# An antibody Fv against archaeal ribonuclease P protein component 1

The starting design is an antibody Fv that sits across the strands and neighbouring loops of archaeal ribonuclease P protein component 1.

Target sequence: MITPYNILRHELIGLDVEIVEASNPSLVGVKGRVVDETRNTLIIEKSNGKEIVVPKDIAVFKFKLGDNKYVKVIGSLLIGRPEDRLKRKIKNIYPY

Starting design: VH: QVQLQESGPGLVKPSETLSLTCTVSGFDSDYNALHWVRQAPGKGLEWLGVIYVGFLTKYNTPFTSRLTISVDTSKNQFSLKLSSVTAADTAVYYCARLTGSALDHWGQGTLVTVSS VL: EIVLTQSPDFQSVTPKEKVTITCRASQSVGRHLHWYQQKPDQSPKLLIKHASTLLSGIPSRFSGSGSGTDFTLTINSLEAEDAATYYCQQNYDTPWTFGQGTKLEIK

This is the structural model for those sequences.
């Protein structure tokens, strides 16, 4: 079960996601499903089937955890993959 | 069907600025990343940088002081400017786009020669 | 910066033989390793993405394997049209990097 306290240790692929803060305000509200992840980016598939590449460290993301539960994560905390993130202390994670 | 085409001067004098345009046919607002790659004659491929439209640019380390990548979305045009060129900047320049994680569409390339 | 080292740099190969090209990354890239073919005077062409996923329209004699740091491109039963230079490329981290290339010639 993914929680606000373990999301950094989980694969993000398959999660519903929304950009809730970004350096470019016109990108706030972009949402879809995470379909791939590199060290520095998320690849998000929008409802129209098209993919957008989003740098992690310039955005704040809202992930759906199920049961109408969400978590807001500052994107810089998502740098790397779960195995790299397992070594980080939990900080800047906000239950939604 | 997406097509990319590079254009610009084929000859640039040393110390001047190399300026290229990549025109993207079938540009889609959901497509947001475009890369520049070059290849000196007889050499391998060298990644120059990427623009994530609406987010940021990233440049390969040797080029951070000389390279500017930009976009004009109203014209479906991406630009590359490389200042203070030398003969070492003679290369074929490609624009390439990313679908997902890989560069699956490349322009035909344009040769730029830096010579007096 | 993640360095990709290909082996061999050059290979002259008899038609119908199996060809193996390797790519080693200086640090793990997971499966974010891709293979390109470039024929003389042409743009690179993506063959394989994510280490092993063959692109539509690419002949089935091409295959890829590996993850982490060690990757292989295989051409089963080489054909004359496969004479080209092959590059691996990683996009796990910026800067994106290419291997130095492997040139295949037909004997």
């Amino acid at each position: 079960m993914i929680t606000p306290y373990n999301i950094l240790r989980h694969e993000l692929i398959g999660l519903d996601v929304e950009i809730v803060e970004a350096s470019n305000p016109s990108l706030v509200g972009v949402k879809g499903r995470v379909v791939d992840e590199t060290r520095n980016t998320l690849i998000i598939e929008k409802s129209n089937g098209k993919e957008i590449v989003v740098p992690k460290d310039i955005a704040v993301f809202k992930f759906k955890l199920g049961d109408n539960k969400y978590v807001k994560v500052i994107g810089s905390l998502l740098i790397g993959r779960p195995e790299d993130r397992l070594k980080r202390k939990i900080k800047n994670i906000y239950p939604y | 069907q997406v097509q990319l085409q590079e254009s610009g001067p084929g000859l640039v004098k040393p110390s001047e600025t190399l300026s290229l345009t990549c025109t993207v046919s079938g540009f889609d607002s959901d497509y947001n990343a475009l890369h520049w790659v070059r290849q000196a004659p007889g050499k391998g491929l060298e990644w120059l940088g990427v623009i994530y439209v609406g987010f940021l640019t990233k440049y390969n380390t040797p080029f951070t002081s000389r390279l500017t990548i930009s976009v004009d979305t109203s014209k479906n045009q991406f630009s590359l400017k490389l200042s203070s060129v030398t003969a070492a900047d003679t290369a074929v320049y490609y624009c390439a786009r990313l679908t997902g994680s890989a560069l699956d569409h490349w322009g035909q390339g344009t040769l730029v020669t830096v010579s007096s | 910066e993640i360095v990709l080292t290909q082996s061999p740099d050059f290979q002259s190969v008899t038609p119908k033989e199996k060809v193996t090209i390797t790519c080693r990354a200086s640090q793990s890239v997971g499966r974010h390793l891709h293979w390109y073919q470039q024929k003389p005077d042409q743009s690179p062409k993506l063959l394989i993405k994510h280490a092993s996923t063959l692109l539509s329209g690419i002949p089935s004699r091409f295959s890829g394997s590996g993850s982490g740091t060690d990757f292989t491109l295989t051409i089963n039963s080489l054909e004359a049209e496969d004479a080209a230079t092959y590059y691996c490329q990683q996009n796990y981290d910026t800067p994106w990097t290419f291997g130095q290339g492997t040139k295949l010639e037909i004997k």

All structures and binding effects here are model predictions, and experiments might show otherwise. Numbering is sequential along each chain.

Heavy N32, Y52 and F55 cover a largely hydrophobic patch around target I52–P55, while heavy D28 and D30 form salt bridges with target K50 and K46, respectively. Heavy S101 and light H50 hydrogen-bond to target D36, and light Y92 and D93 hold the target's T38–N40 loop.

## The light loops and the hydrophobic patch

With light G30→S, predicted binding comes out far weaker than for the starting design. This CDR-L1 glycine makes no persistent target contact, and the variant cannot be placed reliably, so contacts do not explain the loss. The loop may need a backbone shape that favors glycine.

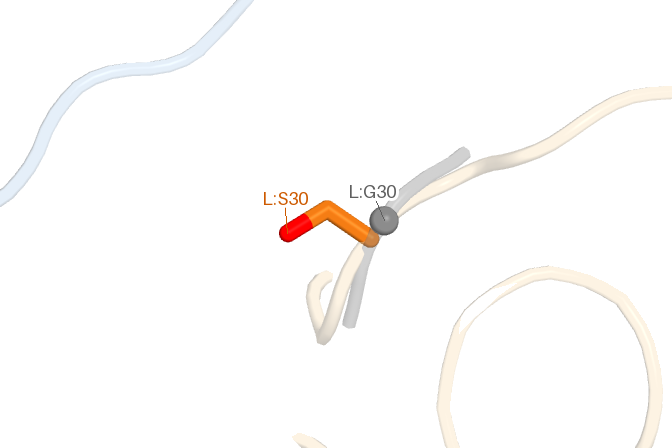
Light G30→S is shown with old in gray and new in orange; target residues, blue in close-ups, are too distant to appear here. Each close-up shows one of several predicted models, with close polar atoms joined by dashes; the discussion ignores those that don't recur across predictions.

Combining heavy N32→M, heavy F55→G and light D93→E is expected to lower affinity sharply, and no dependable binding mode emerges. Glycine removes the ring that rests on target L27, V54, P55 and I58, methionine lacks asparagine's hydrogen-bonding amide beside target V53, and glutamate lengthens the acid at target R39 and N40. Any of these could contribute.

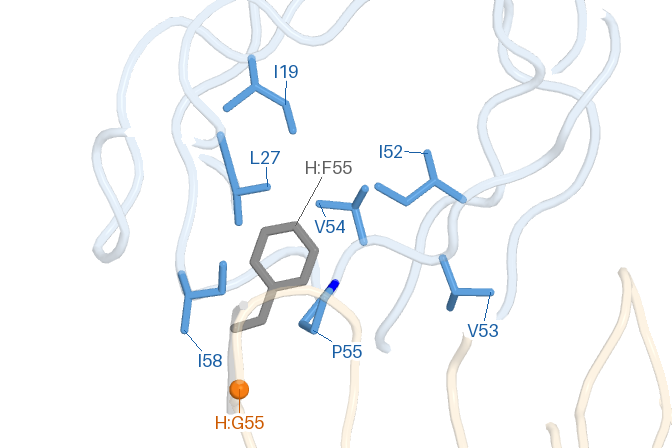
Heavy F55→G is laid onto the earlier pose among target I19, L27, I52–P55 and I58.

For light H32→N, predicted binding stays about level, and the starting design remains the current lead. The histidine's hydrogen bond to the backbone of target E37 gives way to glancing contacts with target D36–T38 and R81, suggesting that this bond is dispensable.

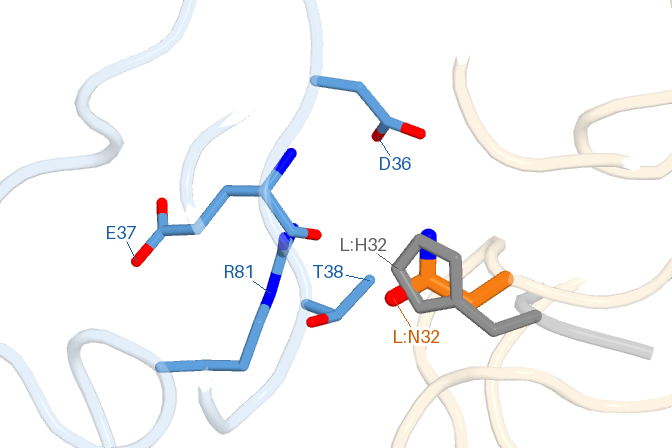
Light H32→N is shown beside target D36, E37, T38 and R81.

The form bearing heavy D30→E, heavy T99→I and light T94→S is modelled to grip far less tightly, with no well-defined placement. Heavy D30 engages target K46, N48 and K50, whereas the threonines only graze target E51 and N40, respectively. A longer acid may misalign that polar network, although its effect is not isolated.

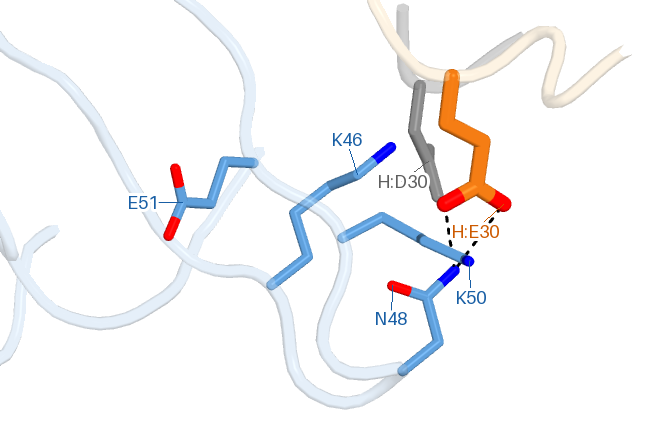
Heavy D30→E is shown with target K46, N48, K50 and E51.

## The heavy CDR-H2 edge and light CDR-L3

Together, heavy L56→I, K58→R and D104→A improve computed binding, and all are carried into the current lead. Heavy R58 forms a salt bridge with target D57, where lysine had no lasting contact. Heavy I56 touches target P55 more lightly than leucine did, and heavy position 104 has no stable target contact either way. The new charge pair is a plausible but unproven explanation.

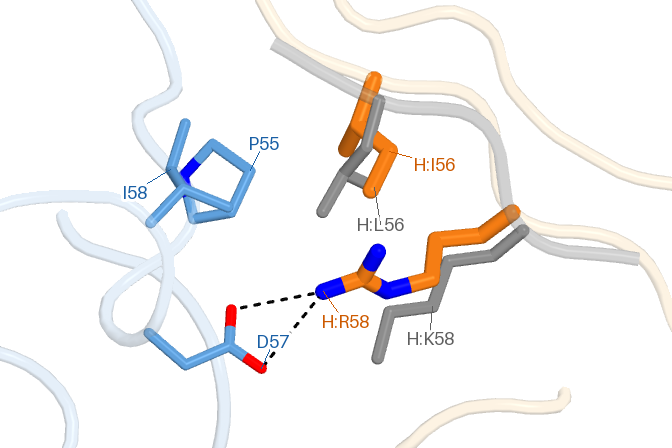
Heavy L56→I and K58→R are shown near target P55, D57 and I58.

Carrying light Y92→H, the Fv is predicted to be a weaker binder than the current lead. Histidine keeps the packing against target T38, R39 and R81 and the backbone pairing with R39, even adding a hydrogen bond to that backbone. These contacts leave the decline unexplained, though tyrosine's larger ring may cover the surface better.

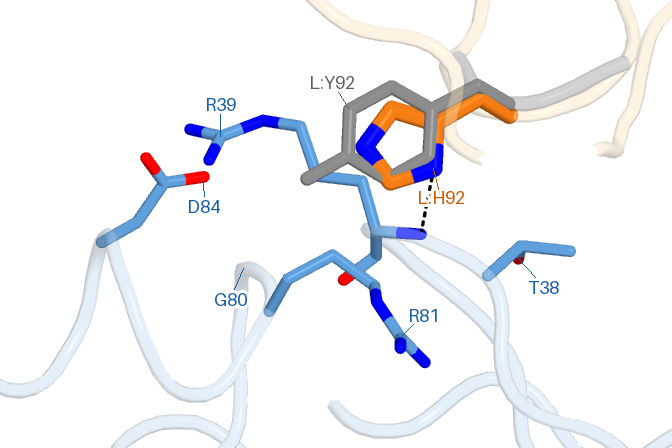
Light Y92→H is shown among target T38, R39, G80, R81 and D84.

## Heavy CDR-H1 and CDR-H2 along the target strand

With heavy Y31→R, modelled binding comes out weaker than for the current lead. Tyrosine has no consistent target contact, and arginine merely brushes target E51. Elsewhere, heavy Y52 gains packing on target T41 and light D93 a salt bridge with target R39. Positive charge near target K50 may outweigh those gains.

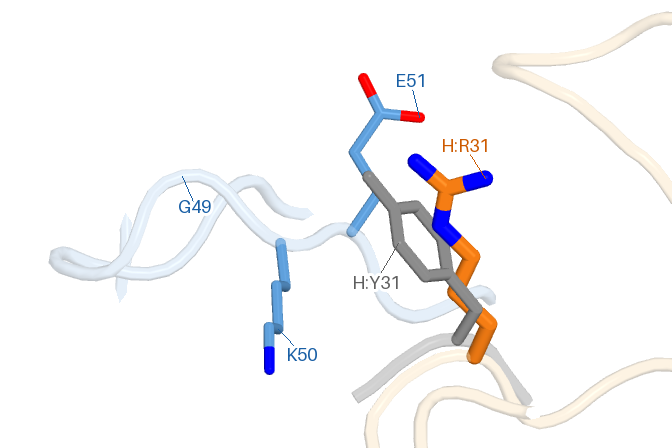
Heavy Y31→R is shown beside target G49, K50 and E51.

Heavy N32→L is expected to lower affinity for the target. Asparagine lies against target I52 and V53 and hydrogen-bonds to the V53 backbone; leucine keeps none of this. Heavy D30 also loses its hold on target K46 and K50, and heavy F55 on target V54, suggesting that asparagine helps seat the surrounding loops.

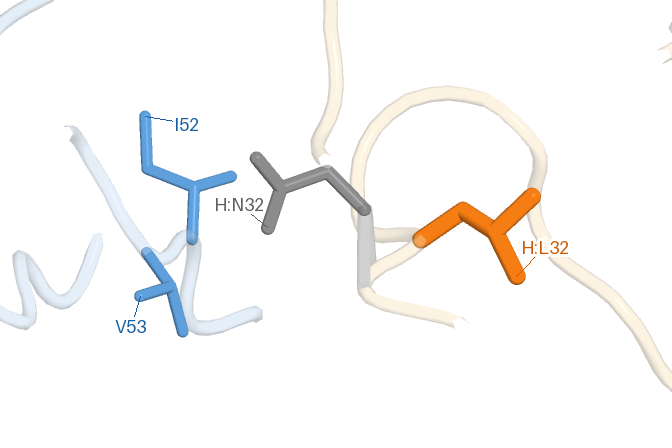
Heavy N32→L is shown with target I52 and V53.

For heavy I56→V, computed binding essentially stays put, and isoleucine is retained. Valine packs against target P55, which isoleucine only skims, so this edge appears to accept either branched aliphatic residue.

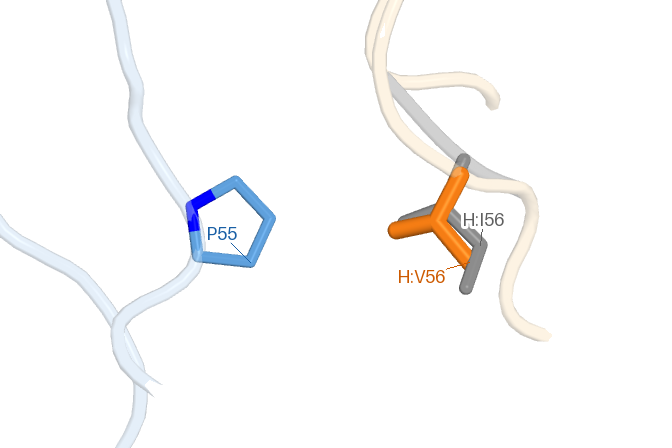
Heavy I56→V is shown next to target P55.

The heavy N32→F form is predicted to grip the target far less tightly, and its position on the target is uncertain. Phenylalanine's side chain cannot hydrogen-bond to the target V53 backbone, and it is probably too bulky for the space asparagine occupies.

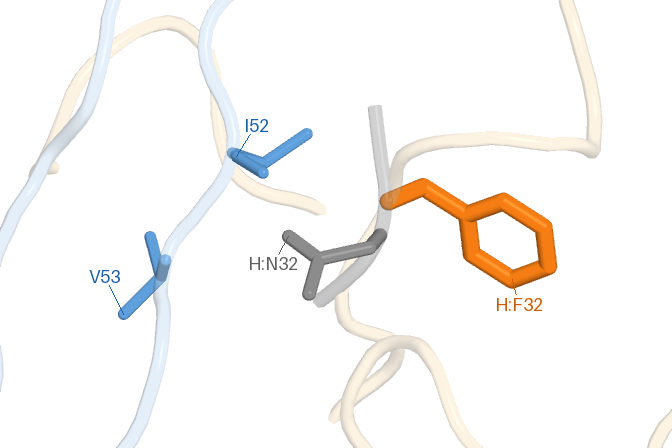
Heavy N32→F is shown against target I52 and V53.

## Heavy CDR-H3 and the surrounding loops

Heavy L98→Q improves predicted binding and joins the current lead. Leucine grazes target V53, and glutamine lightly touches both target I43 and V53. Meanwhile, heavy A33 gains packing on target V53 and heavy Y52 on target T41, so the benefit may come indirectly, from neighbouring loops settling closer.

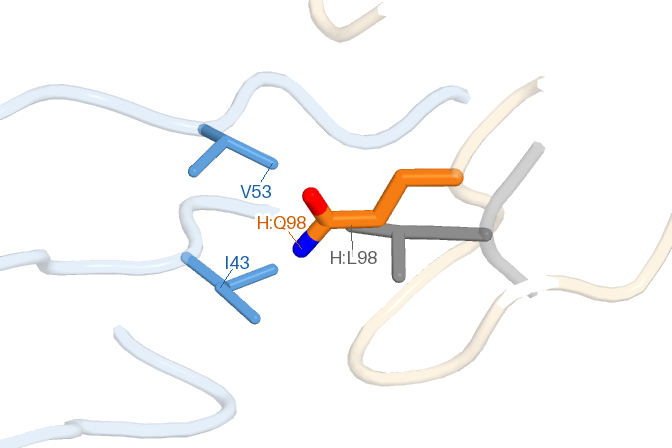
Heavy L98→Q is shown near target I43 and V53.

Carrying heavy S101→T, light R31→Y and light T94→L, the Fv is expected to bind much like the current lead, which is kept. Heavy T101 trades a hydrogen bond to target D36 for packing on target D36 and I43. Light position 94 goes from a faint contact with target N40 to a hydrogen bond through its own backbone, while light position 31 remains unengaged. Gains and losses may cancel.

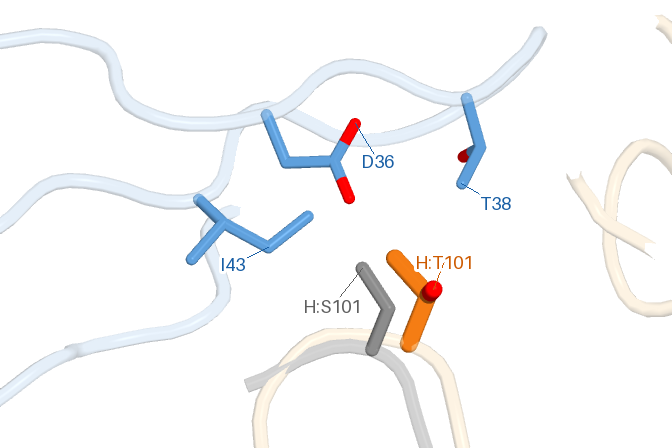
Heavy S101→T is shown with target D36, T38 and I43.

With heavy N32→L, now alongside heavy Q98, predicted binding again comes out weaker than for the current lead. Leucine once more forfeits the packing on target I52 and V53 and the backbone hydrogen bond. Even beside hydrophobic side chains, an exposed backbone seems to need a polar partner.

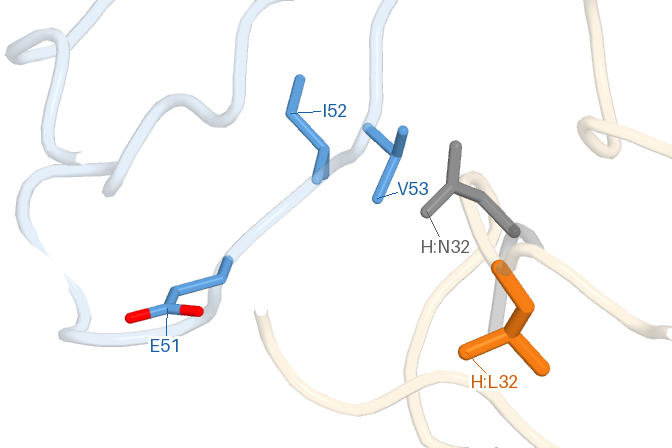
Heavy N32→L is shown beside target E51, I52 and V53.

The combination of heavy R58→Y, heavy T99→D and light D93→N is expected to lower affinity. Heavy Y58 loses the salt bridge to target D57 and only brushes that residue and target P55. Light N93 still rests on target R39 but gives up the salt bridge there and the hydrogen bond to target N40. Heavy position 99 grazes target E51 either way. The lost charge pairs are likely causes, though their shares cannot be separated.

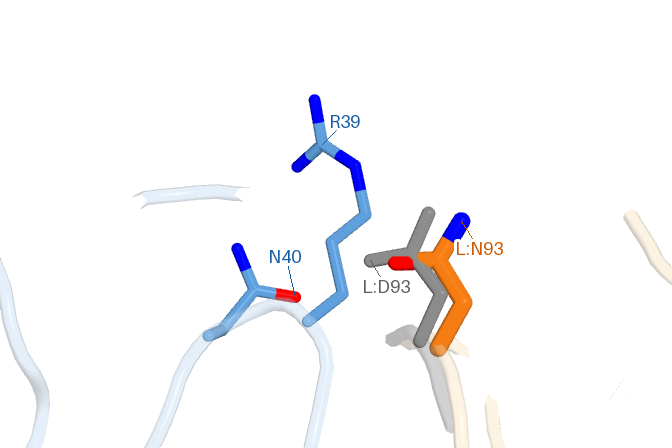
Light D93→N is shown with target R39 and N40.

For light N91→S, modelled binding goes up, and the substitution is kept. Both residues make only marginal contact with target T38, so direct contacts do not account for the gain. The smaller side chain may let CDR-L3 settle more comfortably.

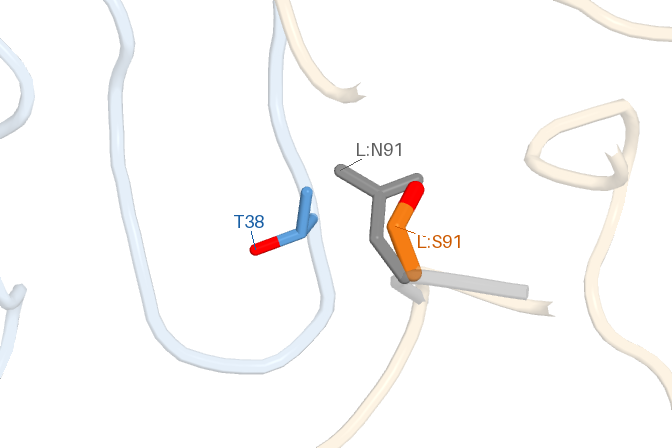
Light N91→S is shown next to target T38.

## The whole interface

The best design overall carries heavy L56→I, K58→R, L98→Q and D104→A with light N91→S. It is predicted to bind far better than the starting design, and its interface is modelled with confidence.

Final design: VH: QVQLQESGPGLVKPSETLSLTCTVSGFDSDYNALHWVRQAPGKGLEWLGVIYVGFITRYNTPFTSRLTISVDTSKNQFSLKLSSVTAADTAVYYCARQTGSALAHWGQGTLVTVSS VL: EIVLTQSPDFQSVTPKEKVTITCRASQSVGRHLHWYQQKPDQSPKLLIKHASTLLSGIPSRFSGSGSGTDFTLTINSLEAEDAATYYCQQSYDTPWTFGQGTKLEIK

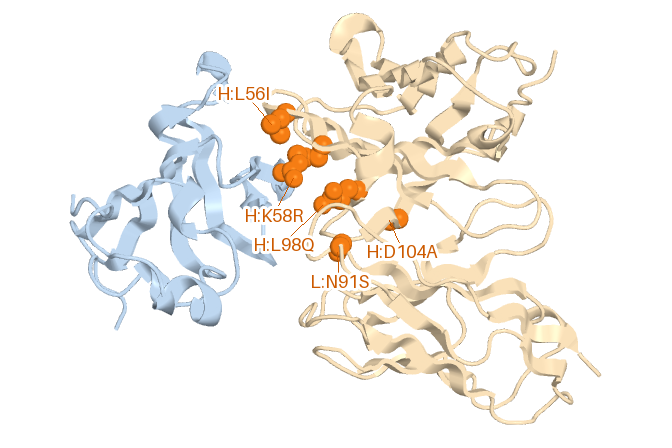
The final complex shows the target in pale blue and the binder in pale orange, with side chains that differ from the start as orange spheres.

The predictions favor a binder that covers the patch around target I52–P55 with aromatic residues at heavy 52 and 55, while a compact asparagine at heavy 32 bonds to the strand's backbone. Around this core, they favor complementary charges: heavy D28 and D30 facing target K50 and K46, heavy R58 near target D57, and light D93 against target R39. Support for these charges comes from contacts and combined substitutions, and the heavy R58 bridge is not among the final model's steady contacts.

Tyrosine is preferred to histidine at light 92, and glutamine at heavy 98 and serine at light 91 help despite little direct contact. Heavy 56 and light 32 tolerate conservative change. The predictions argue against hydrophobic replacements for heavy N32, arginine at heavy 31, serine in place of light G30, and substitutions that disturb the peripheral salt bridges.